# Mutations in a minibinder directed at a Sphingomonas NUDIX hydrolase

The target was a NUDIX hydrolase from Sphingomonas.

Target sequence: MTLQSAAIPYRIDEAGEVAVLLVSSRTQGRWILPKGKIGARMMARRSAEREAFEEAGVLGRIGREPVGSYRQPIGGGTDRGEVLVVHAFALRVTDELDVWQEMHQRQRKWFTIKEALRAVRDPEIKKMIRKFRSYLKQSARSEMPSAAD

Starting binder sequence: SSLERKAEKFITKSAKKFAKMLKKIRKKGKITEKDLEKFLRELSKELWEFLDLIPASDDDDEVLDAGTSSIKSFLKYFSKIIKKEFRRLRRRR

Predicted structure:
Amino acid sequence: MTLQSAAIPYRIDEAGEVAVLLVSSRTQGRWILPKGKIGARMMARRSAEREAFEEAGVLGRIGREPVGSYRQPIGGGTDRGEVLVVHAFALRVTDELDVWQEMHQRQRKWFTIKEALRAVRDPEIKKMIRKFRSYLKQSARSEMPSAAD
Amino acid sequence: SSLERKAEKFITKSAKKFAKMLKKIRKKGKITEKDLEKFLRELSKELWEFLDLIPASDDDDEVLDAGTSSIKSFLKYFSKIIKKEFRRLRRRR
Repeated sequence: MTLQSAAIPYRIDEAGEVAVLLVSSRTQGRWILPKGKIGARMMARRSAEREAFEEAGVLGRIGREPVGSYRQPIGGGTDRGEVLVVHAFALRVTDELDVWQEMHQRQRKWFTIKEALRAVRDPEIKKMIRKFRSYLKQSARSEMPSAAD
Repeated sequence: SSLERKAEKFITKSAKKFAKMLKKIRKKGKITEKDLEKFLRELSKELWEFLDLIPASDDDDEVLDAGTSSIKSFLKYFSKIIKKEFRRLRRRR
């Protein structure tokens, strides 16, 4: 079992609409989360921050605990039990860089949650995006009693 | 503090490398995608090696922001300058 971490880079606009930032995969050009191997002696959330910086050109505030995890087959199929497990962390984007390491290898694009669910082909990533939506509703409920203004 | 001194060292070293790259761009009139990618890869490696020195077991976003805010500002500034140089070199005719 191989462990990786991913960031779910997001923003909330003035109208309260949530958007997530996705990157294209290098091989098939599909919309995925920025992700990679967890560095030696590096915390999983720190590795997620690094991947967001390198692959998507963003900095922000990373959640302390993962939103959840999702599986990806290694080499396109792992009925033999070999899987890639990805721990996904919410990253509230504070800075979007105009130039970043993988800018010529990957596209990046902001999607509303609805748009992301339509654009993502991988069922495991779709499931993660739905879980992230629930995660945000739960966080918003916790902050709901604070008066706006 | 020790974190602030290390951040200043990183910024100084990175600024010197960045200045060399700008000088090369002005002399040659272009920068290749491979040159930029190599520079950014090295920058990211150094940045995350530096951040790896921060005690991470009890991460506090406020503490990390205070210790790395100058680095984030530098990265944002660097990114804008490089984008301007790419735009200039593409020849808008």

All structures and outcomes below were computed by a structure prediction model rather than measured, and real binding may differ.

## E33Q/W48L

The E33Q/W48L variant ranked worse than the starting sequence, which remained the working design. In the starting complex, binder Glu33 rested against target His104, and binder Trp48 lay across target Glu49, Arg50 and Phe53. The variant could not be placed reliably, so its contacts were unknown. Leucine may have covered that patch less well than a broad ring, although the two mutations were not separated.

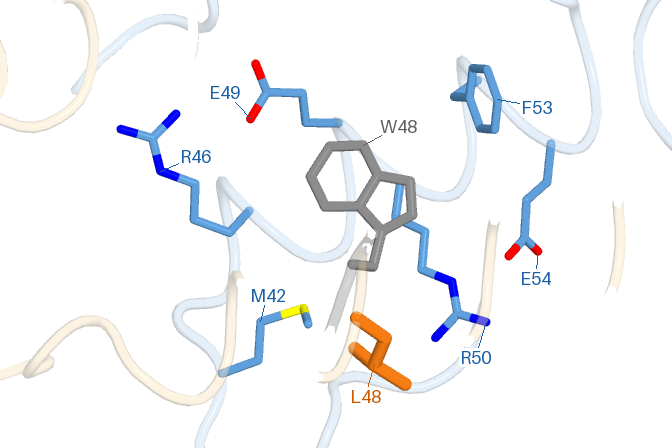
Close-up of W48L near target Glu49, Arg50 and Phe53, with the old side chain in gray, the new one in orange and target residues in blue. Only one of the repeated predictions is pictured each time, with dashes for its possible hydrogen bonds; some don't hold up in repeat predictions, and the text doesn't count them.

## L36F/L40Y/D61V

With L36F/L40Y/D61V, predicted binding was essentially unchanged, and the working design was retained. Binder Leu36 had contacted target Val99, whereas Phe36 also reached Trp100, Gln101, Met103 and His104. Binder Tyr40 kept the leucine's contacts with target Trp100 and Gln101 and added Val99, hydrogen-bonding to its backbone. Binder position 61 went from no lasting contact to grazing target Arg61. The site evidently had room for larger rings, but the added contacts brought no net gain.

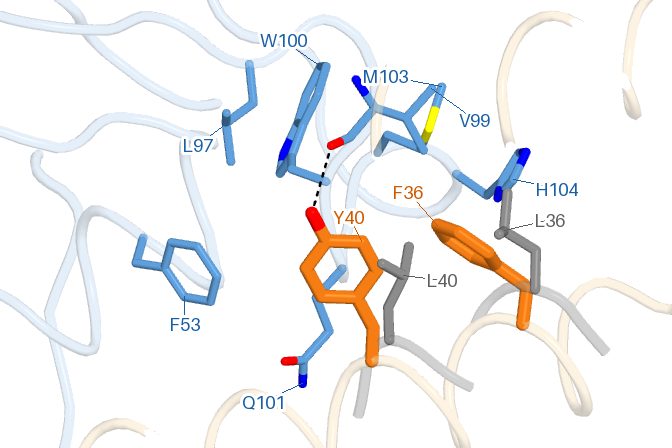
Close-up of L40Y and L36F with target Val99, Trp100, Gln101, Met103 and His104.

## W48F/F86V

Predicted affinity increased with W48F/F86V, which became the working design. Binder Phe48 lay against the same target residues as the tryptophan: Glu49, Arg50 and Phe53. Binder Val86 gave up the phenylalanine's faint contact with target His104, and binder Ala56 lost contact with target Met43. These changes did not explain the gain, and neither mutation could be credited alone, but a smaller ring appeared sufficient at position 48.

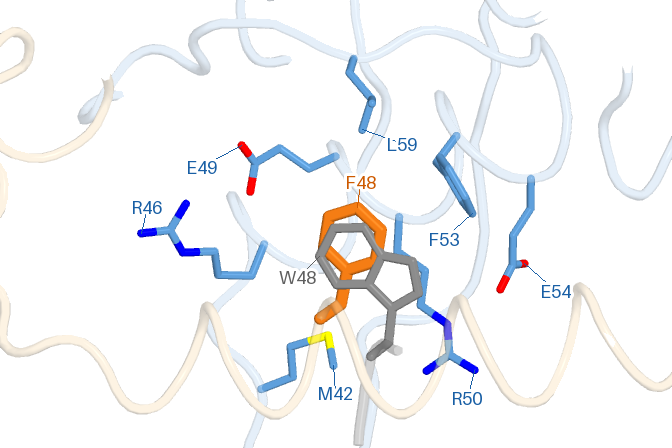
Close-up of W48F among target Arg46, Glu49, Arg50 and Phe53.

## L36V/F48L

L36V/F48L was computed to be strongly unfavorable and was discarded. It shortened binder Leu36, which had met target Val99, and removed the binder ring lying on target Glu49, Arg50 and Phe53. No dependable complex was obtained. Leucine at position 48 had again accompanied a loss, suggesting that a flat aromatic face suited the neighboring target phenylalanine and charged side chains, though Val36 may have contributed.

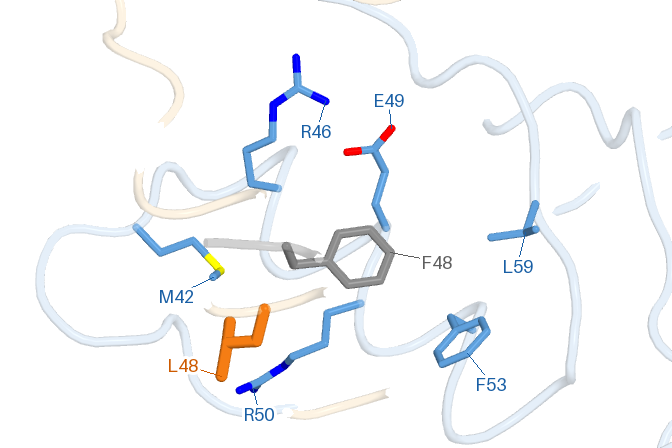
Close-up of F48L with target Glu49, Arg50, Phe53 and Leu59.

## L40E/K72R

The L40E/K72R variant ranked far worse than the working design. Beforehand, binder Leu40 sat against target Trp100 and Gln101, and binder Lys72 against target Leu59; afterward, the binder's position was uncertain. Arginine preserved the charge at position 72, so the likelier cause was glutamate, which would be costly to strip of water beside the target's Val99 and Trp100.

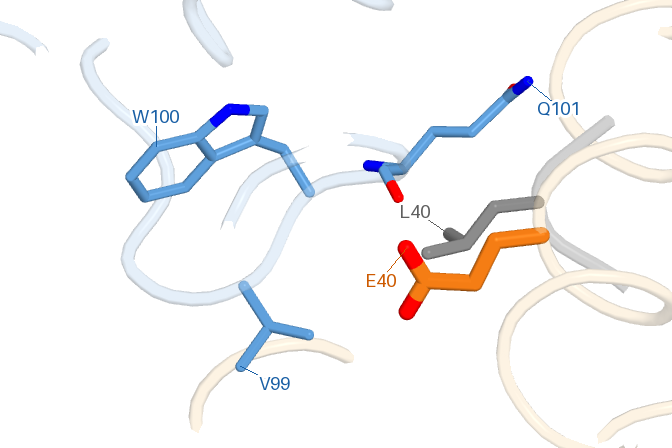
Close-up of L40E beside target Val99, Trp100 and Gln101.

## L40S/K45Q

Predicted binding was also greatly reduced by L40S/K45Q. Binder Ser40 retained contact with target Gln101 but no longer reached Trp100, while binder Gln45, like the lysine, only brushed target Arg50. Hydrogen bonds appeared from binder Glu37, the Arg41 backbone and Ser44 to target Gln105, Gln101 and Arg50, respectively. They apparently could not replace the nonpolar burial lost at position 40, and the variant was set aside.

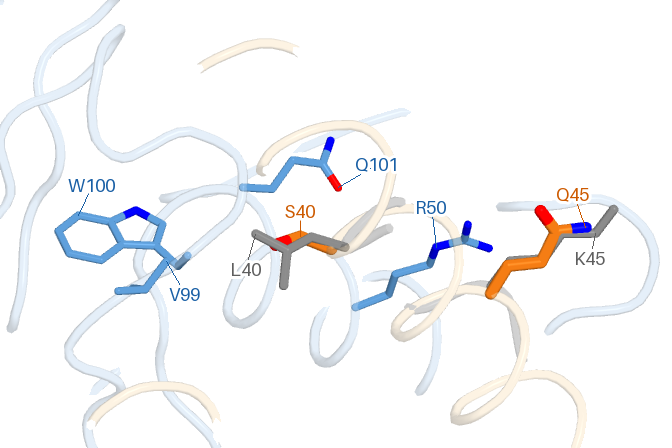
Close-up of L40S and K45Q with target Arg50, Val99, Trp100 and Gln101.

## K45D/L64M/L75V

K45D/L64M/L75V ranked about level with the working design and was not adopted. Binder Asp45 turned a marginal contact with target Arg50 into a salt bridge, and Met64 stayed as peripheral to target Arg46 as the leucine had been. Binder Val75 contacted target Phe53 and Leu97 in addition to Leu59. Elsewhere, binder Lys72 gained a hydrogen bond to the target Gly60 backbone, while binder Asp59 lost its salt bridge with target Arg45. The gains and losses may have canceled.

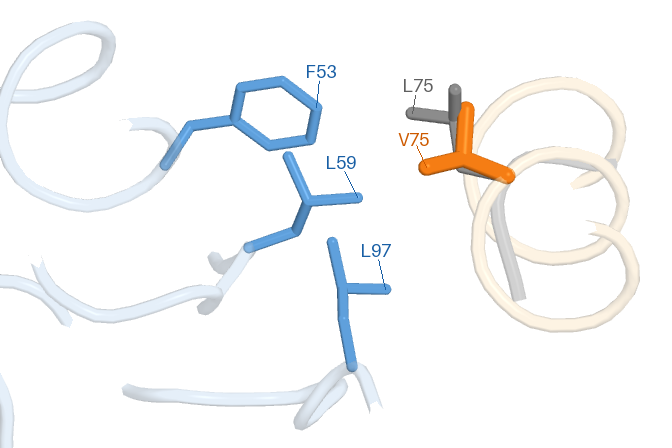
Close-up of L75V with target Phe53, Leu59 and Leu97.

## L75F/S79A

Predicted affinity decreased with L75F/S79A, leaving the working design in place. Despite its size, binder Phe75 lost the leucine's contact with target Leu59. Binder Ala79 still met target Leu97 but lacked the hydroxyl that had bonded to the backbone of Asp98 and Val99. Binder Ile82 and Asp59 also lost their respective contacts with target Val99 and Arg45. New polar interactions from binder Lys72 and Lys83 did not compensate, perhaps because the ring fitted poorly and unsettled the helix.

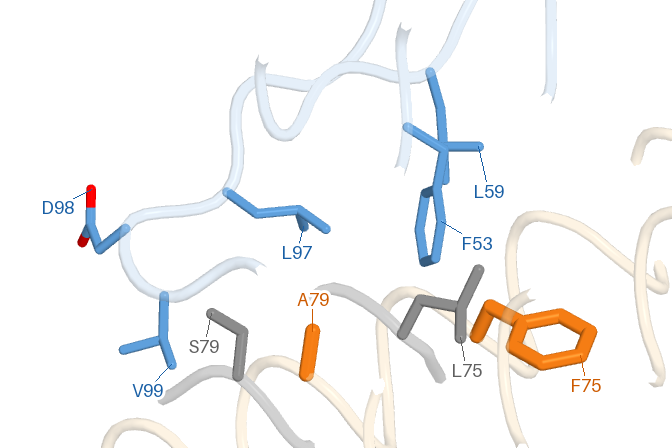
Close-up of S79A and L75F with target Phe53, Leu59, Leu97, Asp98 and Val99.

## L36F/L51A/D61E

The combination L36F/L51A/D61E ranked far worse and was rejected. In the working design, binder Leu36 met target Val99, and Asp61 grazed target Arg64. Binder Leu51 lay against target Arg46 and hydrogen-bonded to it through the backbone. The variant gave no trustworthy binding geometry. Since Phe36 had been tolerated in another combination and D61E conserved charge, suspicion fell on the truncation of Leu51.

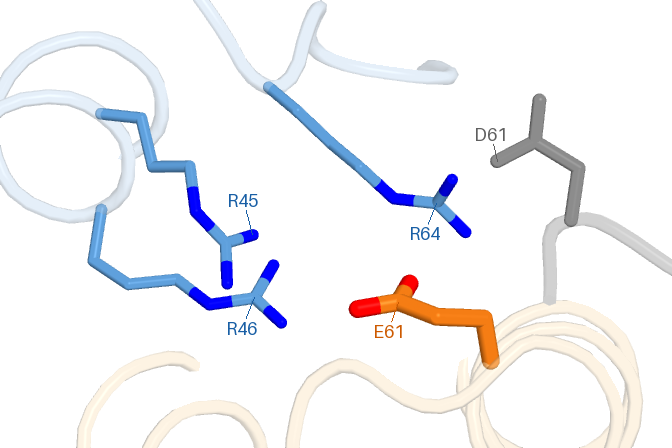
Close-up of D61E, with the variant overlaid on the earlier design's pose, near target Arg45, Arg46 and Arg64.

## E37D/K72R

E37D/K72R made little difference to predicted binding, and the working design stood. Binder Glu37 had only skimmed target Gln101 and Gln105, and the shorter aspartate skimmed Gln101 alone. Binder Arg72 exchanged the lysine's contact with target Leu59 for a salt bridge to Asp95. Its tolerance here supported the inference that glutamate had driven the loss in L40E/K72R.

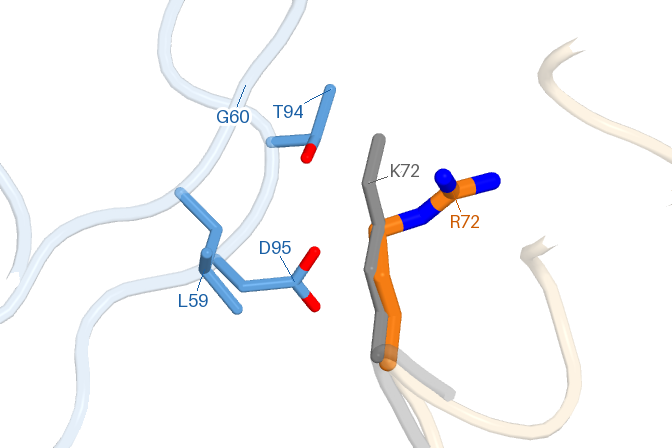
Close-up of K72R with target Leu59, Gly60, Thr94 and Asp95.

## L40K/R41D

A large decrease in predicted affinity followed L40K/R41D, which was not kept. Binder Leu40 had contacted target Trp100 and Gln101, with binder Arg41 at the fringe of Gln101, but the variant could not be positioned with confidence. Charges of both signs at position 40 had now accompanied severe losses, consistent with a need for a hydrophobic side chain. The charge reversal at position 41 may have added to the cost.

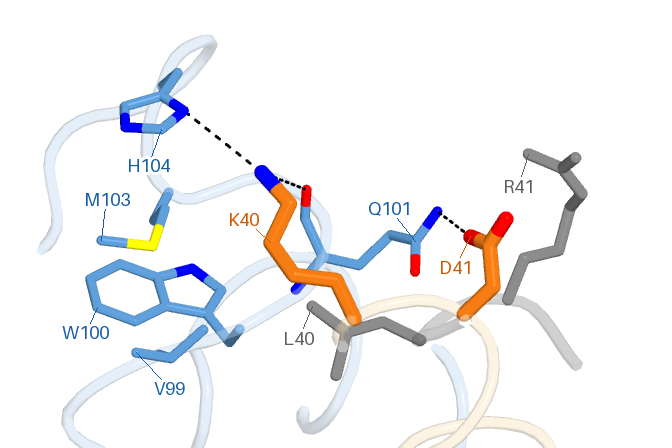
Close-up of L40K and R41D near target Val99, Trp100, Gln101 and His104.

## P55S/K72H

P55S/K72H was computed to be favorable and became the working design. Binder Pro55 had made no persistent contact, whereas Ser55 hydrogen-bonded to target Arg46. Binder His72 preserved the contact with target Leu59 and added a hydrogen bond to target Glu49. Binder Leu40 also reached target Val99, and binder Lys83 paired with target Asp98. The salt bridge from binder Asp59 to target Arg45 disappeared, as did the bonds from binder Ser79 to the target backbone. Either new side chain, or the removal of a helix-straining proline, could have produced the gain.

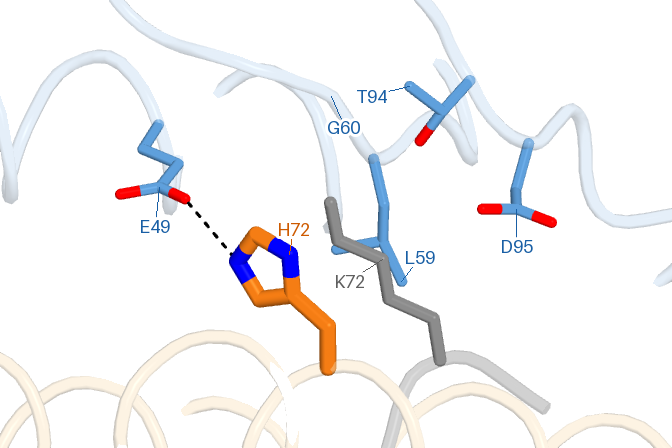
Close-up of K72H with target Glu49, Leu59, Gly60 and Asp95.

## S44A/D52N

Predicted binding was sharply reduced with S44A/D52N, so the working design was preserved. Binder Ala44 remained against target Phe53 and Glu54 but lost the serine's hydrogen bond to Glu54. Binder Asn52 kept the aspartate's contacts with target Met42, Arg46 and the Met43 backbone, and added a hydrogen bond to the backbone of target Arg41. Binder Leu40 no longer met target Val99. The missing hydroxyl was a plausible cause, since it would leave the target carboxylate without a close partner.

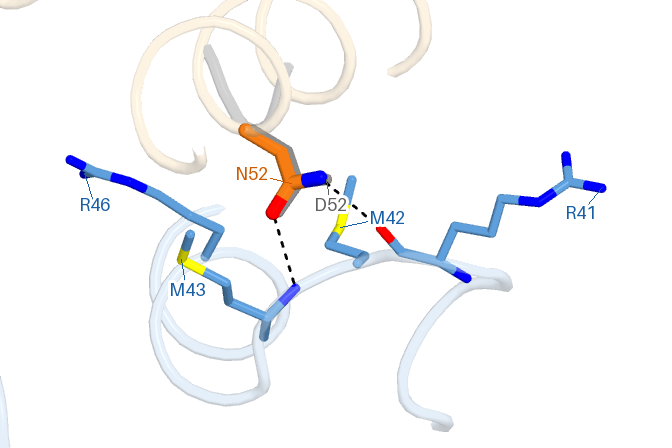
Close-up of D52N with target Arg41, Met42, Met43 and Arg46.

## L40F/E49D/D52N

The L40F/E49D/D52N variant ranked better and was carried forward as the working design. Binder Phe40 maintained the leucine's contacts with target Val99, Trp100 and Gln101 and extended to Phe53. Binder Asp49 formed a salt bridge with target Arg50, which the glutamate had scarcely reached. Binder Asn52 again added a bond to the target Arg41 backbone, and the backbone of binder Arg41 bonded to target Gln101. No mutation was isolated, but the compatibility of Asn52 with a gain pointed further toward S44A as the cause of the preceding loss.

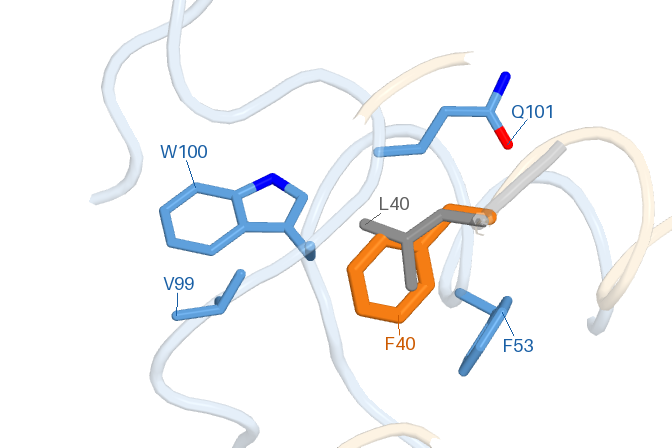
Close-up of L40F among target Phe53, Val99, Trp100 and Gln101.

## K45D/D61Y

K45D/D61Y ranked worse and did not replace the working design. Binder Asp45 formed a salt bridge with target Arg50, which the lysine had only brushed, but it also approached the like charge of target Glu54. Binder Tyr61 replaced the aspartate's salt bridge to target Arg64 with simple packing. Because Asp45 had earlier been tolerated, any penalty from it probably depended on context, such as binder Asp49 already engaging Arg50.

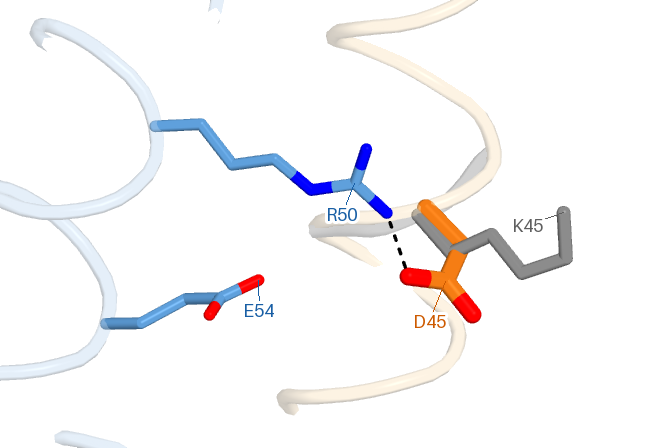
Close-up of K45D with target Arg50 and Glu54.

## R41K/S44A/D61Y

R41K/S44A/D61Y was computed to be unfavorable and was not adopted. Binder Lys41 lost the backbone hydrogen bond to target Gln101, only grazing that residue and Arg50. Binder Ala44 again lacked the bond to target Glu54, and Tyr61 gave up the salt bridge with target Arg64 for a glancing contact. Binder His72 gained contact with target Gly60 but lost its bond to target Glu49, while binder Ser79 regained one to the target Val99 backbone. The net loss of polar pairings plausibly explained the decline.

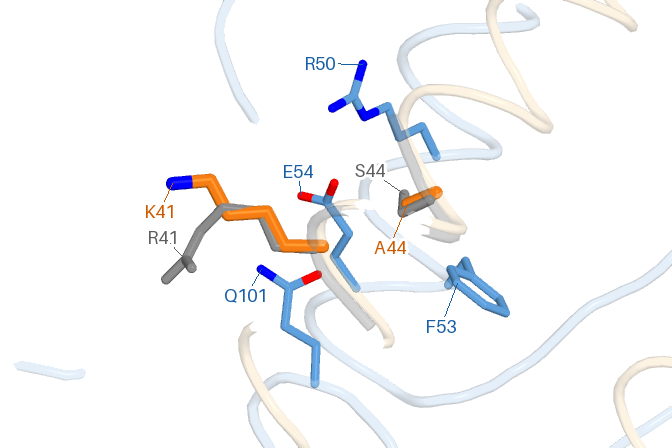
Close-up of S44A and R41K with target Arg50, Phe53, Glu54 and Gln101.

## The final design

The best design overall carried L40F/W48F/E49D/P55S/K72H/F86V together with D52N. It ranked far better than the starting sequence, and its interface was predicted with confidence.

Final binder sequence: SSLERKAEKFITKSAKKFAKMLKKIRKKGKITEKDLEKFFRELSKELFDFLNLISASDDDDEVLDAGTSSIHSFLKYFSKIIKKEVRRLRRRR

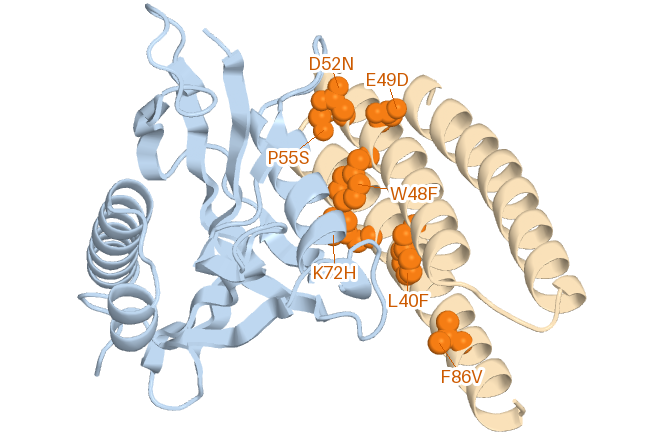
The whole final complex, with the target in pale blue, the binder in pale orange and side chains that differ from the start as orange spheres.

## What the predictions favored for this target

The modelled interface rested on the binder's second and third helices, and because mutations were made in groups, the preferences at single positions remained inferences. The predictions favored a large hydrophobic residue at binder position 40, with phenylalanine spanning target Phe53 and the Val99 to Gln101 loop, and an aromatic ring at position 48 over target Glu49, Arg50 and Phe53. Leucines at binder positions 36, 51 and 75 covered target Val99, Arg46 and Leu59, respectively.

Around this core, the predictions favored well-matched polar partners, notably binder Ser44 for target Glu54. The best design also paired binder Asp49 with target Arg50, Asn52 with the target backbone at Arg41 and Met43, Ser55 with target Arg46, and His72 with target Glu49. Binder Asp61, Lys76 and Lys83 complemented the charges of target Arg64, Asp95 and Asp98.

The mutations to avoid, according to the predictions, were charged or small polar residues at binder position 40, leucine at 48 and alanine at 44. The evidence was weaker against shortening Leu36 or Leu51, phenylalanine at 75 and tyrosine at 61. Extra salt bridges or hydrogen bonds did not reliably raise predicted affinity, and they did not rescue variants that had given up hydrophobic contact.